# Questions and answers on a binder for a PilZ domain-containing protein

What does the binder hold on to? The target is a PilZ domain-containing protein from Nitrospirota, and the sequence here may be a single domain of it. The binder is an 81-residue minibinder.

Target sequence: MKLRYCTRVDTRLPVVFAGESFVGEGTVLNLSVPGCAITSKKAVRSGSYLELKVLFPDQTPPLSVGLARVRWCQGRYFGVEFIRMPGTDQVRLGRLIRNPVVEKPGVSRAIQ

Starting binder sequence: MTFLEELLDFLDEKNYEVEVAEQPGGSPYIITKEEEGKLYQYKFFVYKDGTIDLYDKDGNEIIESKDQQKVLDKIKENINQ

Backbone model:
Amino acid sequence: MKLRYCTRVDTRLPVVFAGESFVGEGTVLNLSVPGCAITSKKAVRSGSYLELKVLFPDQTPPLSVGLARVRWCQGRYFGVEFIRMPGTDQVRLGRLIRNPVVEKPGVSRAIQ
Amino acid sequence: MTFLEELLDFLDEKNYEVEVAEQPGGSPYIITKEEEGKLYQYKFFVYKDGTIDLYDKDGNEIIESKDQQKVLDKIKENINQ
């Protein structure tokens, strides 16, 4: 067994992101260990680098991604690969993916 | 014969674990080994056109190339160091 497939979790979490000369905000639509898909009014280019923070409700600390790269764009959607992330955030991401608390309609409490 | 097949055989020999998540623009891979308290890790992304972009643990780009054999050689060089 040489290859493991990462789980992808559907979600709706706010995200803020920044490039060298711009700031944007959007919504994370799915999340996995190597990356996420985002919808935003802010246009980004495939191949560009971003810093981003994924926000959680209930005072849960944001997931900080110090470097991500845009790997595809389609309309108002784009996907990023997480390139650099603090070790503690990497652990938290893995736990979140393994034990997802999928946001239900009308529920505001978030993943712990 | 393929990049992935040859890479996976090499990584298994070197005791690396491999994870992947497919997405619309291609596939990100994470390869990891933990040994004696040290973390050895590389990340690479395979585009649909076959281009591969490789990073070290700290997020430094090692190589981005359509020549998959070059990327494979680079991975082997880095791991065999």
């Amino acid at each position: 067994m040489k290859l493991r497939y990462c789980t992808r979790v559907d979600t709706r979490l706010p995200v803020v992101f920044a490039g060298e000369s711009f700031v944007g905000e959007g919504t994370v639509l799915n999340l996995s260990v190597p990356g996420c898909a985002i919808t935003s009014k802010k246009a980004v280019r495939s191949g560009s680098y971003l810093e981003l923070k994924v926000l959680f409700p209930d005072q849960t600390p944001p997931l900080s991604v110090g470097l991500a790269r845009v790997r595809w764009c389609q309309g108002r959607y784009f996907g990023v690969e997480f390139i650099r992330m603090p070790g503690t955030d990497q652990v938290r991401l893995g736990r979140l993916i393994r034990n997802p608390v999928v946001e239900k309609p009308g529920v505001s409490r978030a993943i712990q | 014969m393929t990049f992935l097949e040859e890479l996976l055989d090499f990584l298994d020999e070197k005791n690396y674990e491999v994870e992947v998540a497919e997405q619309p623009g291609g596939s990100p891979y994470i390869i990891t080994k933990e040994e004696e308290g040290k973390l050895y890790q590389y990340k690479f992304f395979v585009y649909k056109d076959g281009t591969i972009d490789l990073y070290d643990k700290d997020g430094n780009e090692i190589i981005e190339s359509k020549d998959q054999q070059k990327v494979l050689d680079k991975i082997k060089e880095n791991i065999n160091q």

How does the starting design sit? Strand 1 of the binder runs beside the target's first strand: the backbones of V18 and V20 hydrogen-bond with those of R4 and C6, while their side chains rest on L3 and Y5. Further along, Q23 and P24 meet W72, and A21, P28 and I30 lie near P34. On strand 3, K43 hydrogen-bonds to the backbone of F82 and I83, and Y47 reaches R71. Three binder acids, D53, E61 and E64, face the target's R69, with D53 also pairing with R71.

Everything here, structures and gains or losses in binding alike, is a computational estimate, not a measurement. Each variant is compared with the parent, meaning the best design so far.

## 1. F44E

For the F44E variant, which way does binding to the target move?

Result: Sharply downward, by prediction. The parent stays as it is. F44 is on strand 3, where it has only slight contact with the target's E81. With E44 the model finds no reliable placement for the complex, so its new contacts can't be read. A likely reason is charge: the edit puts an acid near another acid.

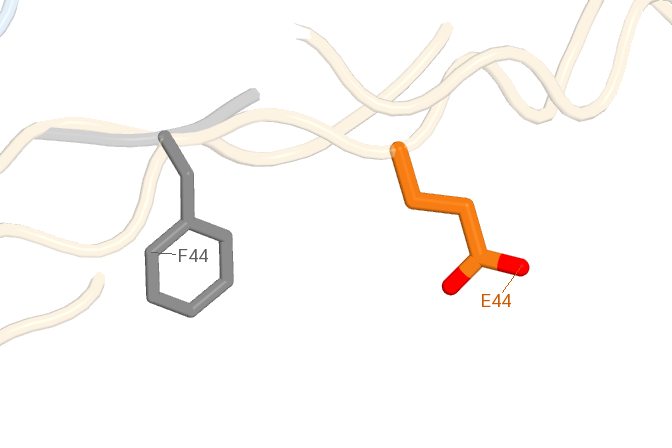
Close-up of F44E laid onto the earlier design's pose, with the old side chain gray, the new one orange and target residues in blue, though none is close enough to be drawn. Each close-up shows one of several predicted models, with close polar atoms joined by dashes; some don't hold up in repeat predictions, and the text doesn't count them.

## 2. V18D

Does V18D improve or worsen binding to the target?

Result: It is predicted to worsen it by a wide margin, and the parent is kept. V18, on strand 1, lies against L3 and shares backbone hydrogen bonds with R4. D18 has only faint contact with either, and the whole pose shifts. E19 loses its contact with C6, and V20 loses its backbone pairing with R4. Probably a charged side chain is a poor partner for greasy L3.

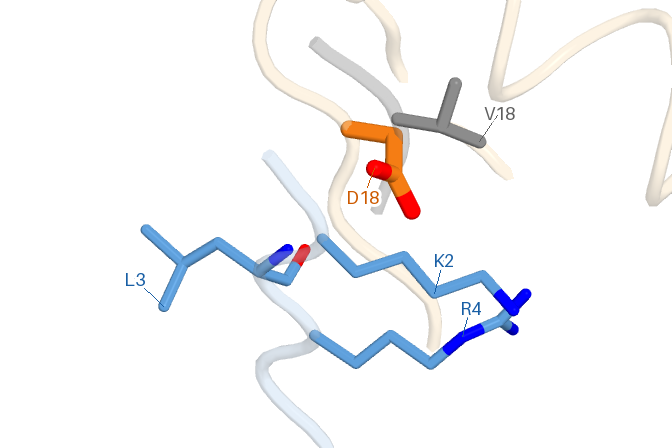
Close-up of V18D with target residues K2, L3 and R4.

## 3. L8A

If L8A went into the binder, would the complex be more or less stable?

Result: Less stable, according to the prediction, so L8 remains. This helix 1 residue makes slight contact with L3 in the parent. A8 rests on M1 instead, so contact isn't lost outright. The smaller side chain may simply offer less greasy surface to this end of the target.

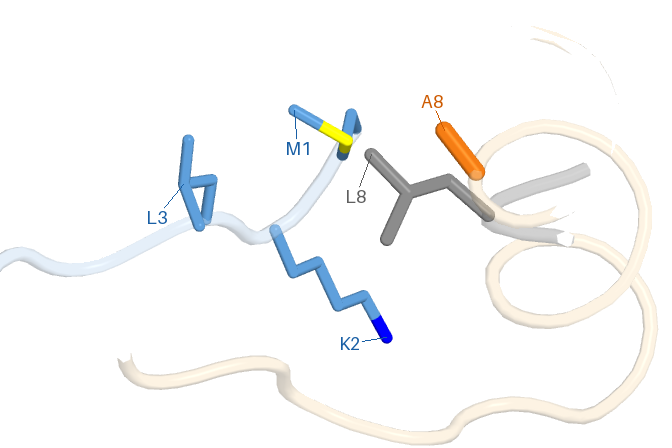
Close-up of L8A with target residues M1, K2 and L3.

## 4. A21V

What does A21V do to the bound state?

Result: The bound state is predicted to be destabilised, and A21 stays in the parent. A21 is on strand 1, against P34. V21 touches more of the target, adding C6 and R8, but P24 loses its contact with W72. That loss may contribute, though the contacts don't settle why a gain at position 21 comes with weaker predicted binding.

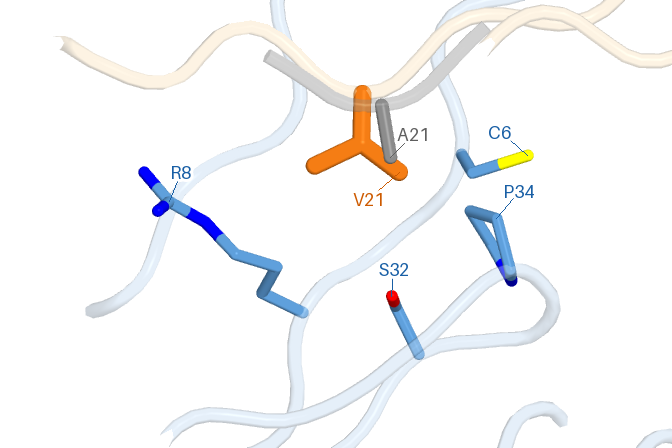
Close-up of A21V with target residues C6, R8, S32 and P34.

## 5. E61V

For the E61V variant, in which direction does binding change?

Result: Downward, the model predicts, and the parent is unchanged. E61 sits in a loop and forms a salt bridge with R69. V61 can't, and has only a light touch on Y49. Nearby, Y55 gains a hydrogen bond to R71 while D53 loses its packing there. The lost negative charge opposite an arginine is the likeliest cause.

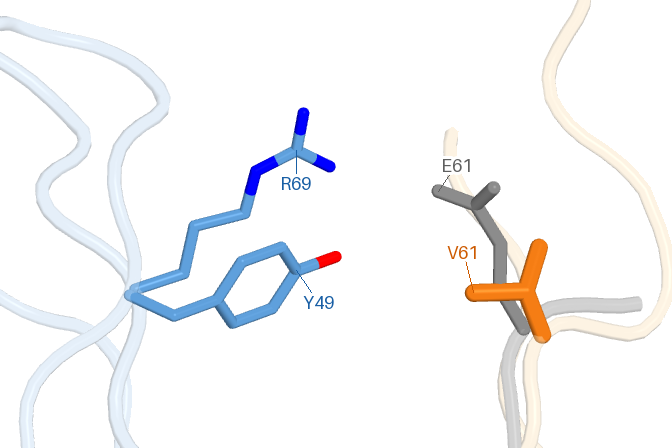
Close-up of E61V with target residues Y49 and R69.

## 6. P24A

Is P24A expected to improve binding or worsen it?

Result: Worsen it, so P24 is retained. This loop residue lies against W72, and A24 still does. The variant even gains a backbone-to-backbone hydrogen bond with Q112. Elsewhere, E61 loses its salt bridge with R69. That lost charge pairing may outweigh the local gain, but this is only an inference.

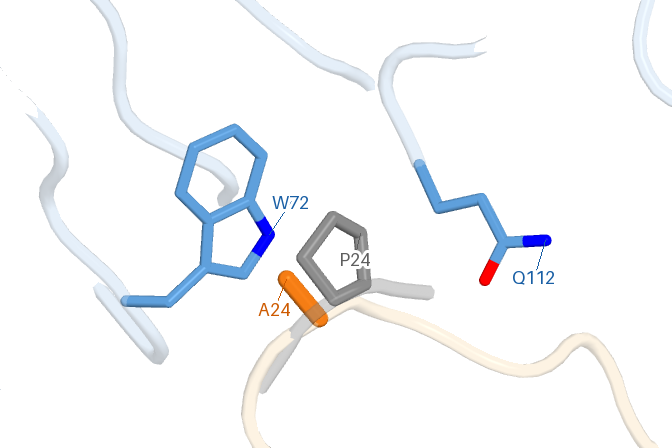
Close-up of P24A with target residues W72 and Q112.

## 7. A21L

Would the complex be more or less stable with A21L in the binder?

Result: More stable, by prediction, and L21 joins the parent. Like V21 before it, L21 reaches C6 and R8 as well as P34, and P24 again loses W72. Y29 also gives up its contact with L3. Leucine's longer side chain may fill this spot better, but the listed contacts don't separate it from valine, which was predicted to bind less well than alanine.

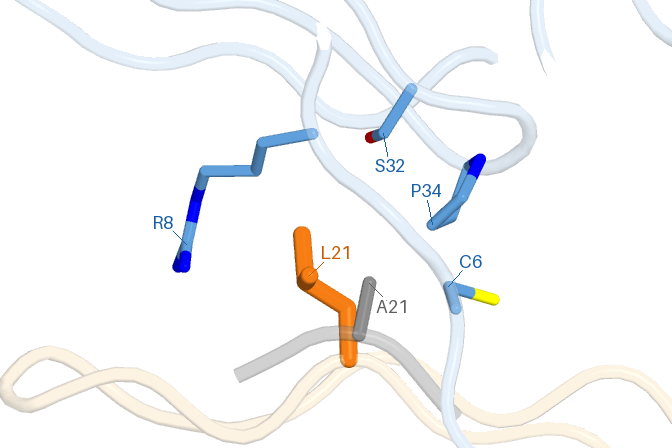
Close-up of A21L with target residues C6, R8, S32 and P34.

## 8. D12Y

How does D12Y affect the bound state?

Result: It is predicted to be destabilised, and the parent keeps D12. D12 is on helix 1, touching M1 in the current parent. Y12 keeps that contact, adds K2, and hydrogen-bonds to the backbone of K2 and L3. On contacts alone it looks like a gain, so they don't explain the result. One possibility is the loss of a negative charge close to the lysine K2.

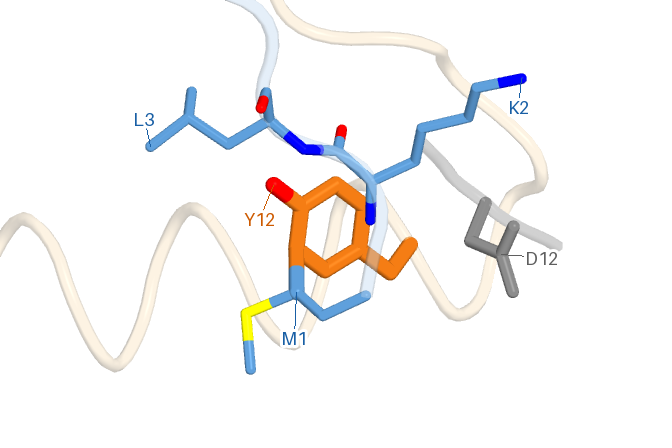
Close-up of D12Y with target residues M1, K2 and L3.

## 9. Y55F

For Y55F, does binding to the target go up or down?

Result: Down, and by a large predicted margin, so the parent stands. Y55, on strand 4, hydrogen-bonds to the target's Y49 and rests on I83. F55 keeps the ring but has no hydroxyl, so it can't make that hydrogen bond. The model no longer places the complex reliably, which fits the hydroxyl mattering here without proving it.

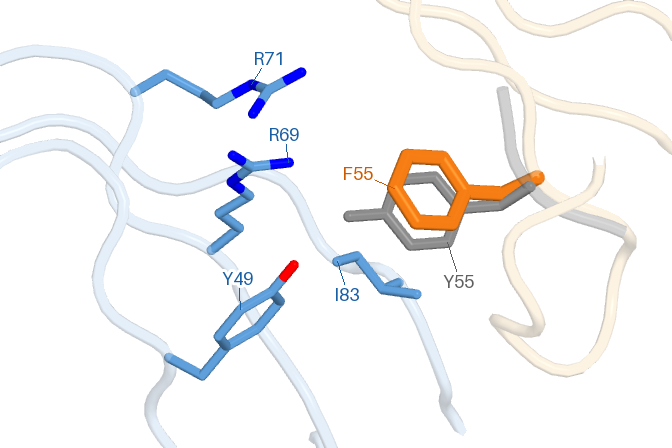
Close-up of Y55F with target residues Y49, R69, R71 and I83.

## 10. L21Q

Does L21Q make binding to the target better or worse?

Result: Better, the prediction says, and Q21 replaces L21 in the parent. Q21 keeps the contacts with C6, R8 and P34 and adds a hydrogen bond to S32. P24 regains W72, while E22 loses Y5 and P28 loses E81. The likely advantage is polarity: glutamine covers the same patch and also satisfies a polar serine.

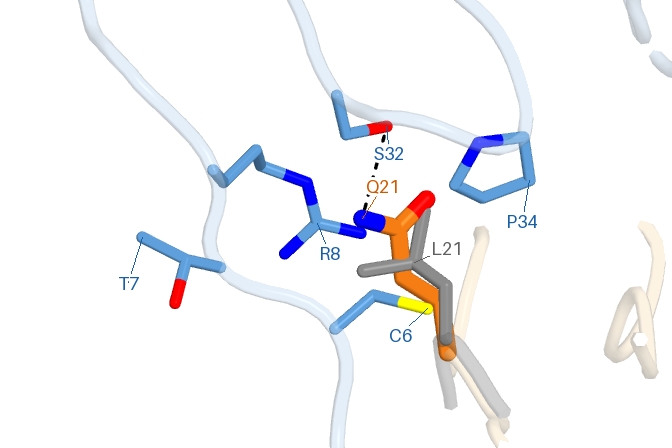
Close-up of L21Q with target residues C6, T7, R8, S32 and P34.

## 11. E64K

With E64K in place, would the complex be more or less stable?

Result: Far less stable, as modelled, and E64 remains. E64 lies on strand 5 and forms a salt bridge with R69. K64 reverses the charge, setting positive against positive, and the model finds no dependable pose. Repulsion is the natural explanation.

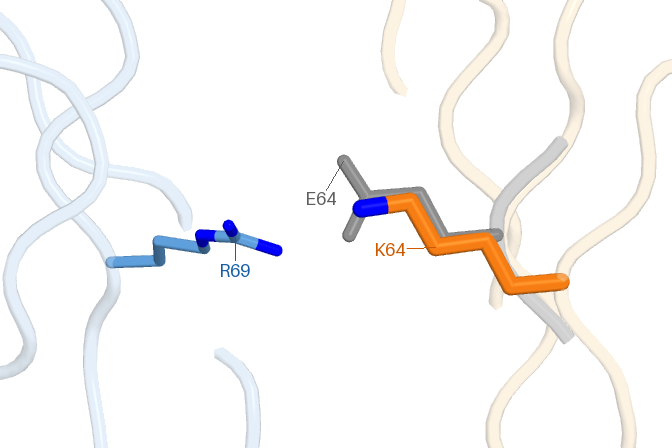
Close-up of E64K with target residue R69.

## 12. K43A

What is the impact of K43A on the bound state?

Result: A strong predicted destabilisation, so K43 is kept. K43 is on strand 3, and its side chain hydrogen-bonds to the backbone of F82 and I83. Alanine has no polar group with which to do this. The complex can't be placed with confidence, and the loss of those hydrogen bonds is a reasonable suspect.

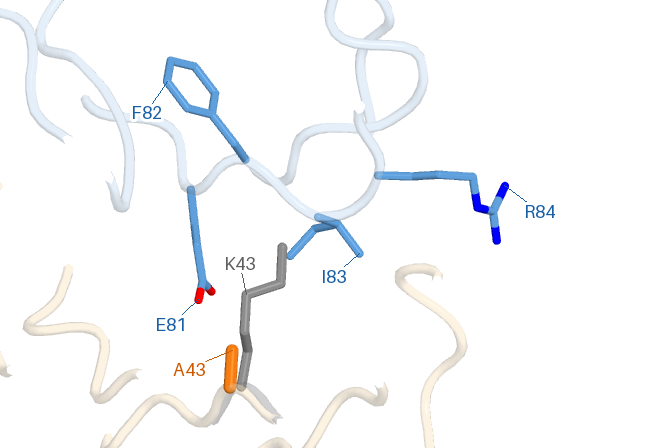
Close-up of K43A laid onto the earlier design's pose, with target residues E81, F82, I83 and R84.

## 13. V20T

For the V20T variant, which direction does binding take?

Result: Upward, by prediction, and T20 enters the parent. Position 20 is in the middle of strand 1, touching L3 and Y5 and sharing backbone hydrogen bonds with R4 and C6. All of these contacts are the same before and after, so they don't account for the gain. Threonine is close to valine in size but more polar, which may suit this strand edge.

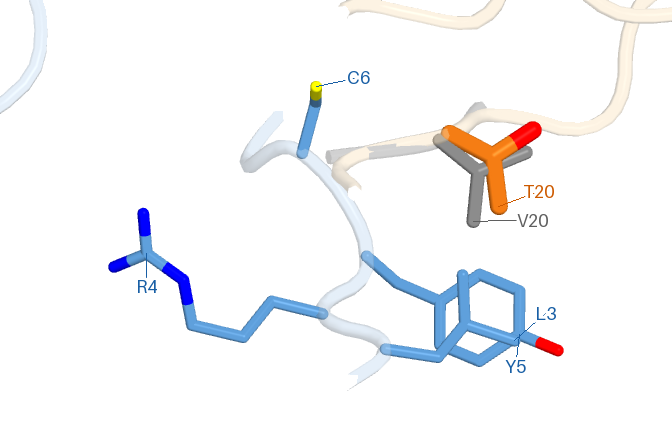
Close-up of V20T with target residues L3, R4, Y5 and C6.

## 14. T20I

Does T20I improve or worsen binding?

Result: It worsens it, the model predicts, and T20 stays. I20 keeps the contacts with L3 and Y5 and the backbone pairing with R4 and C6, so once again the contacts are silent. The edit swaps a polar side chain for a greasy one, and the outcome agrees with the previous variant in favouring some polarity here.

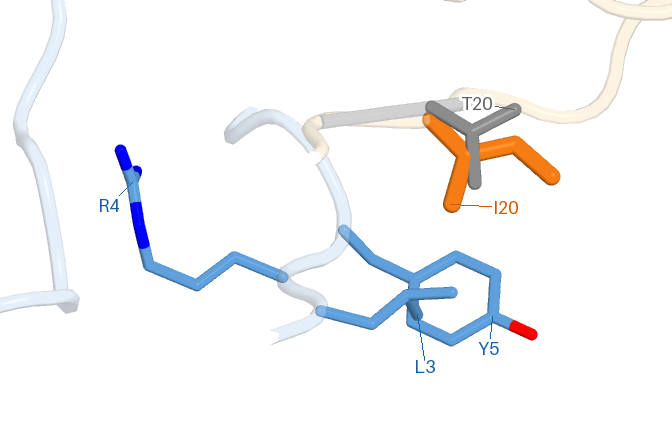
Close-up of T20I with target residues L3, R4 and Y5.

## 15. D53N

If D53N went into the binder, would the complex gain or lose stability?

Result: Neither; it is predicted to be about equally stable, and the parent keeps D53. D53, on strand 4, forms salt bridges with R69 and R71. N53 is uncharged but still hydrogen-bonds to both. Y55 gains a hydrogen bond to R69, while E61 loses its salt bridge there. The retained hydrogen bonds may offset the lost charge.

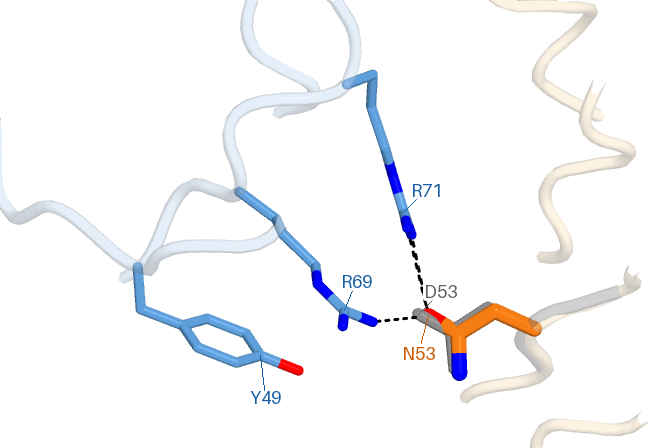
Close-up of D53N with target residues Y49, R69 and R71.

## 16. Q21Y

How would the bound state respond to Q21Y?

Result: It is predicted to be strongly destabilised, so Q21 remains. Y21 still touches C6, S32 and P34, but loses R8 and the hydrogen bond to S32. V18 gains M1, and the backbone of P24 gains a hydrogen bond to W72, without rescuing the variant. The bulky aromatic ring is probably too large for this spot.

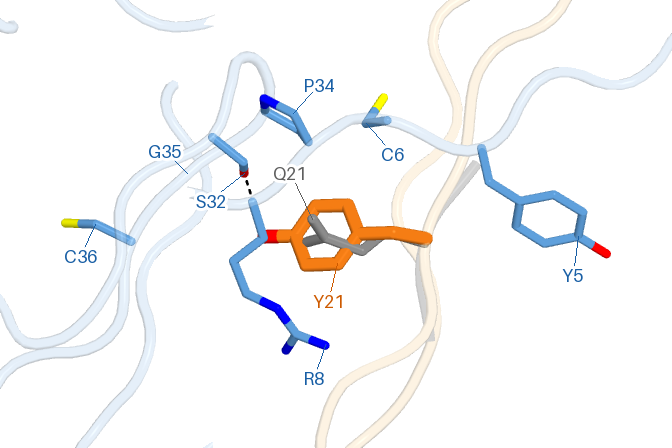
Close-up of Q21Y with target residues Y5, C6, R8, S32, P34, G35 and C36.

## Which design comes out best?

The best design is the parent left after the last variant. It differs from the start by A21Q, reached by way of leucine, and V20T. Its predicted binding is far better than the starting design's, and its modelled interface is confident.

Final binder sequence: MTFLEELLDFLDEKNYEVETQEQPGGSPYIITKEEEGKLYQYKFFVYKDGTIDLYDKDGNEIIESKDQQKVLDKIKENINQ

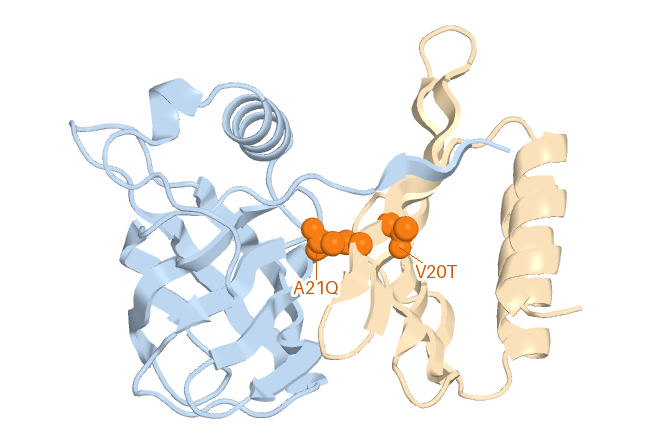
The whole final complex, with the target pale blue, the binder pale orange and the side chains that differ from the start shown as orange spheres.

## What does this target want from a binder?

The predictions favor a strand laid beside the target's K2 to C6. Position 18 should be greasy, to sit on L3; an acid there is predicted to be very costly. Position 20 seems to prefer threonine to either valine or isoleucine, although the contacts don't show why. Position 21, facing C6, R8, S32 and P34, does best with glutamine. Leucine is predicted to beat alanine, but valine falls below it and tyrosine fails badly, so neither more contact nor more bulk is a safe guide.

Around R69 and R71, the predictions favor negative charge. E64 should not become positive, and E61 should not become greasy. Position 53 is more forgiving, since asparagine does about as well as aspartate.

Two polar side chains look hard to replace: K43, which reaches the backbone of F82 and I83, and Y55, whose hydroxyl appears to matter beside Y49. At the edges, the predictions favor keeping L8, D12 and P24, though the reasons are less certain. An acid at position 44, near E81, is best avoided.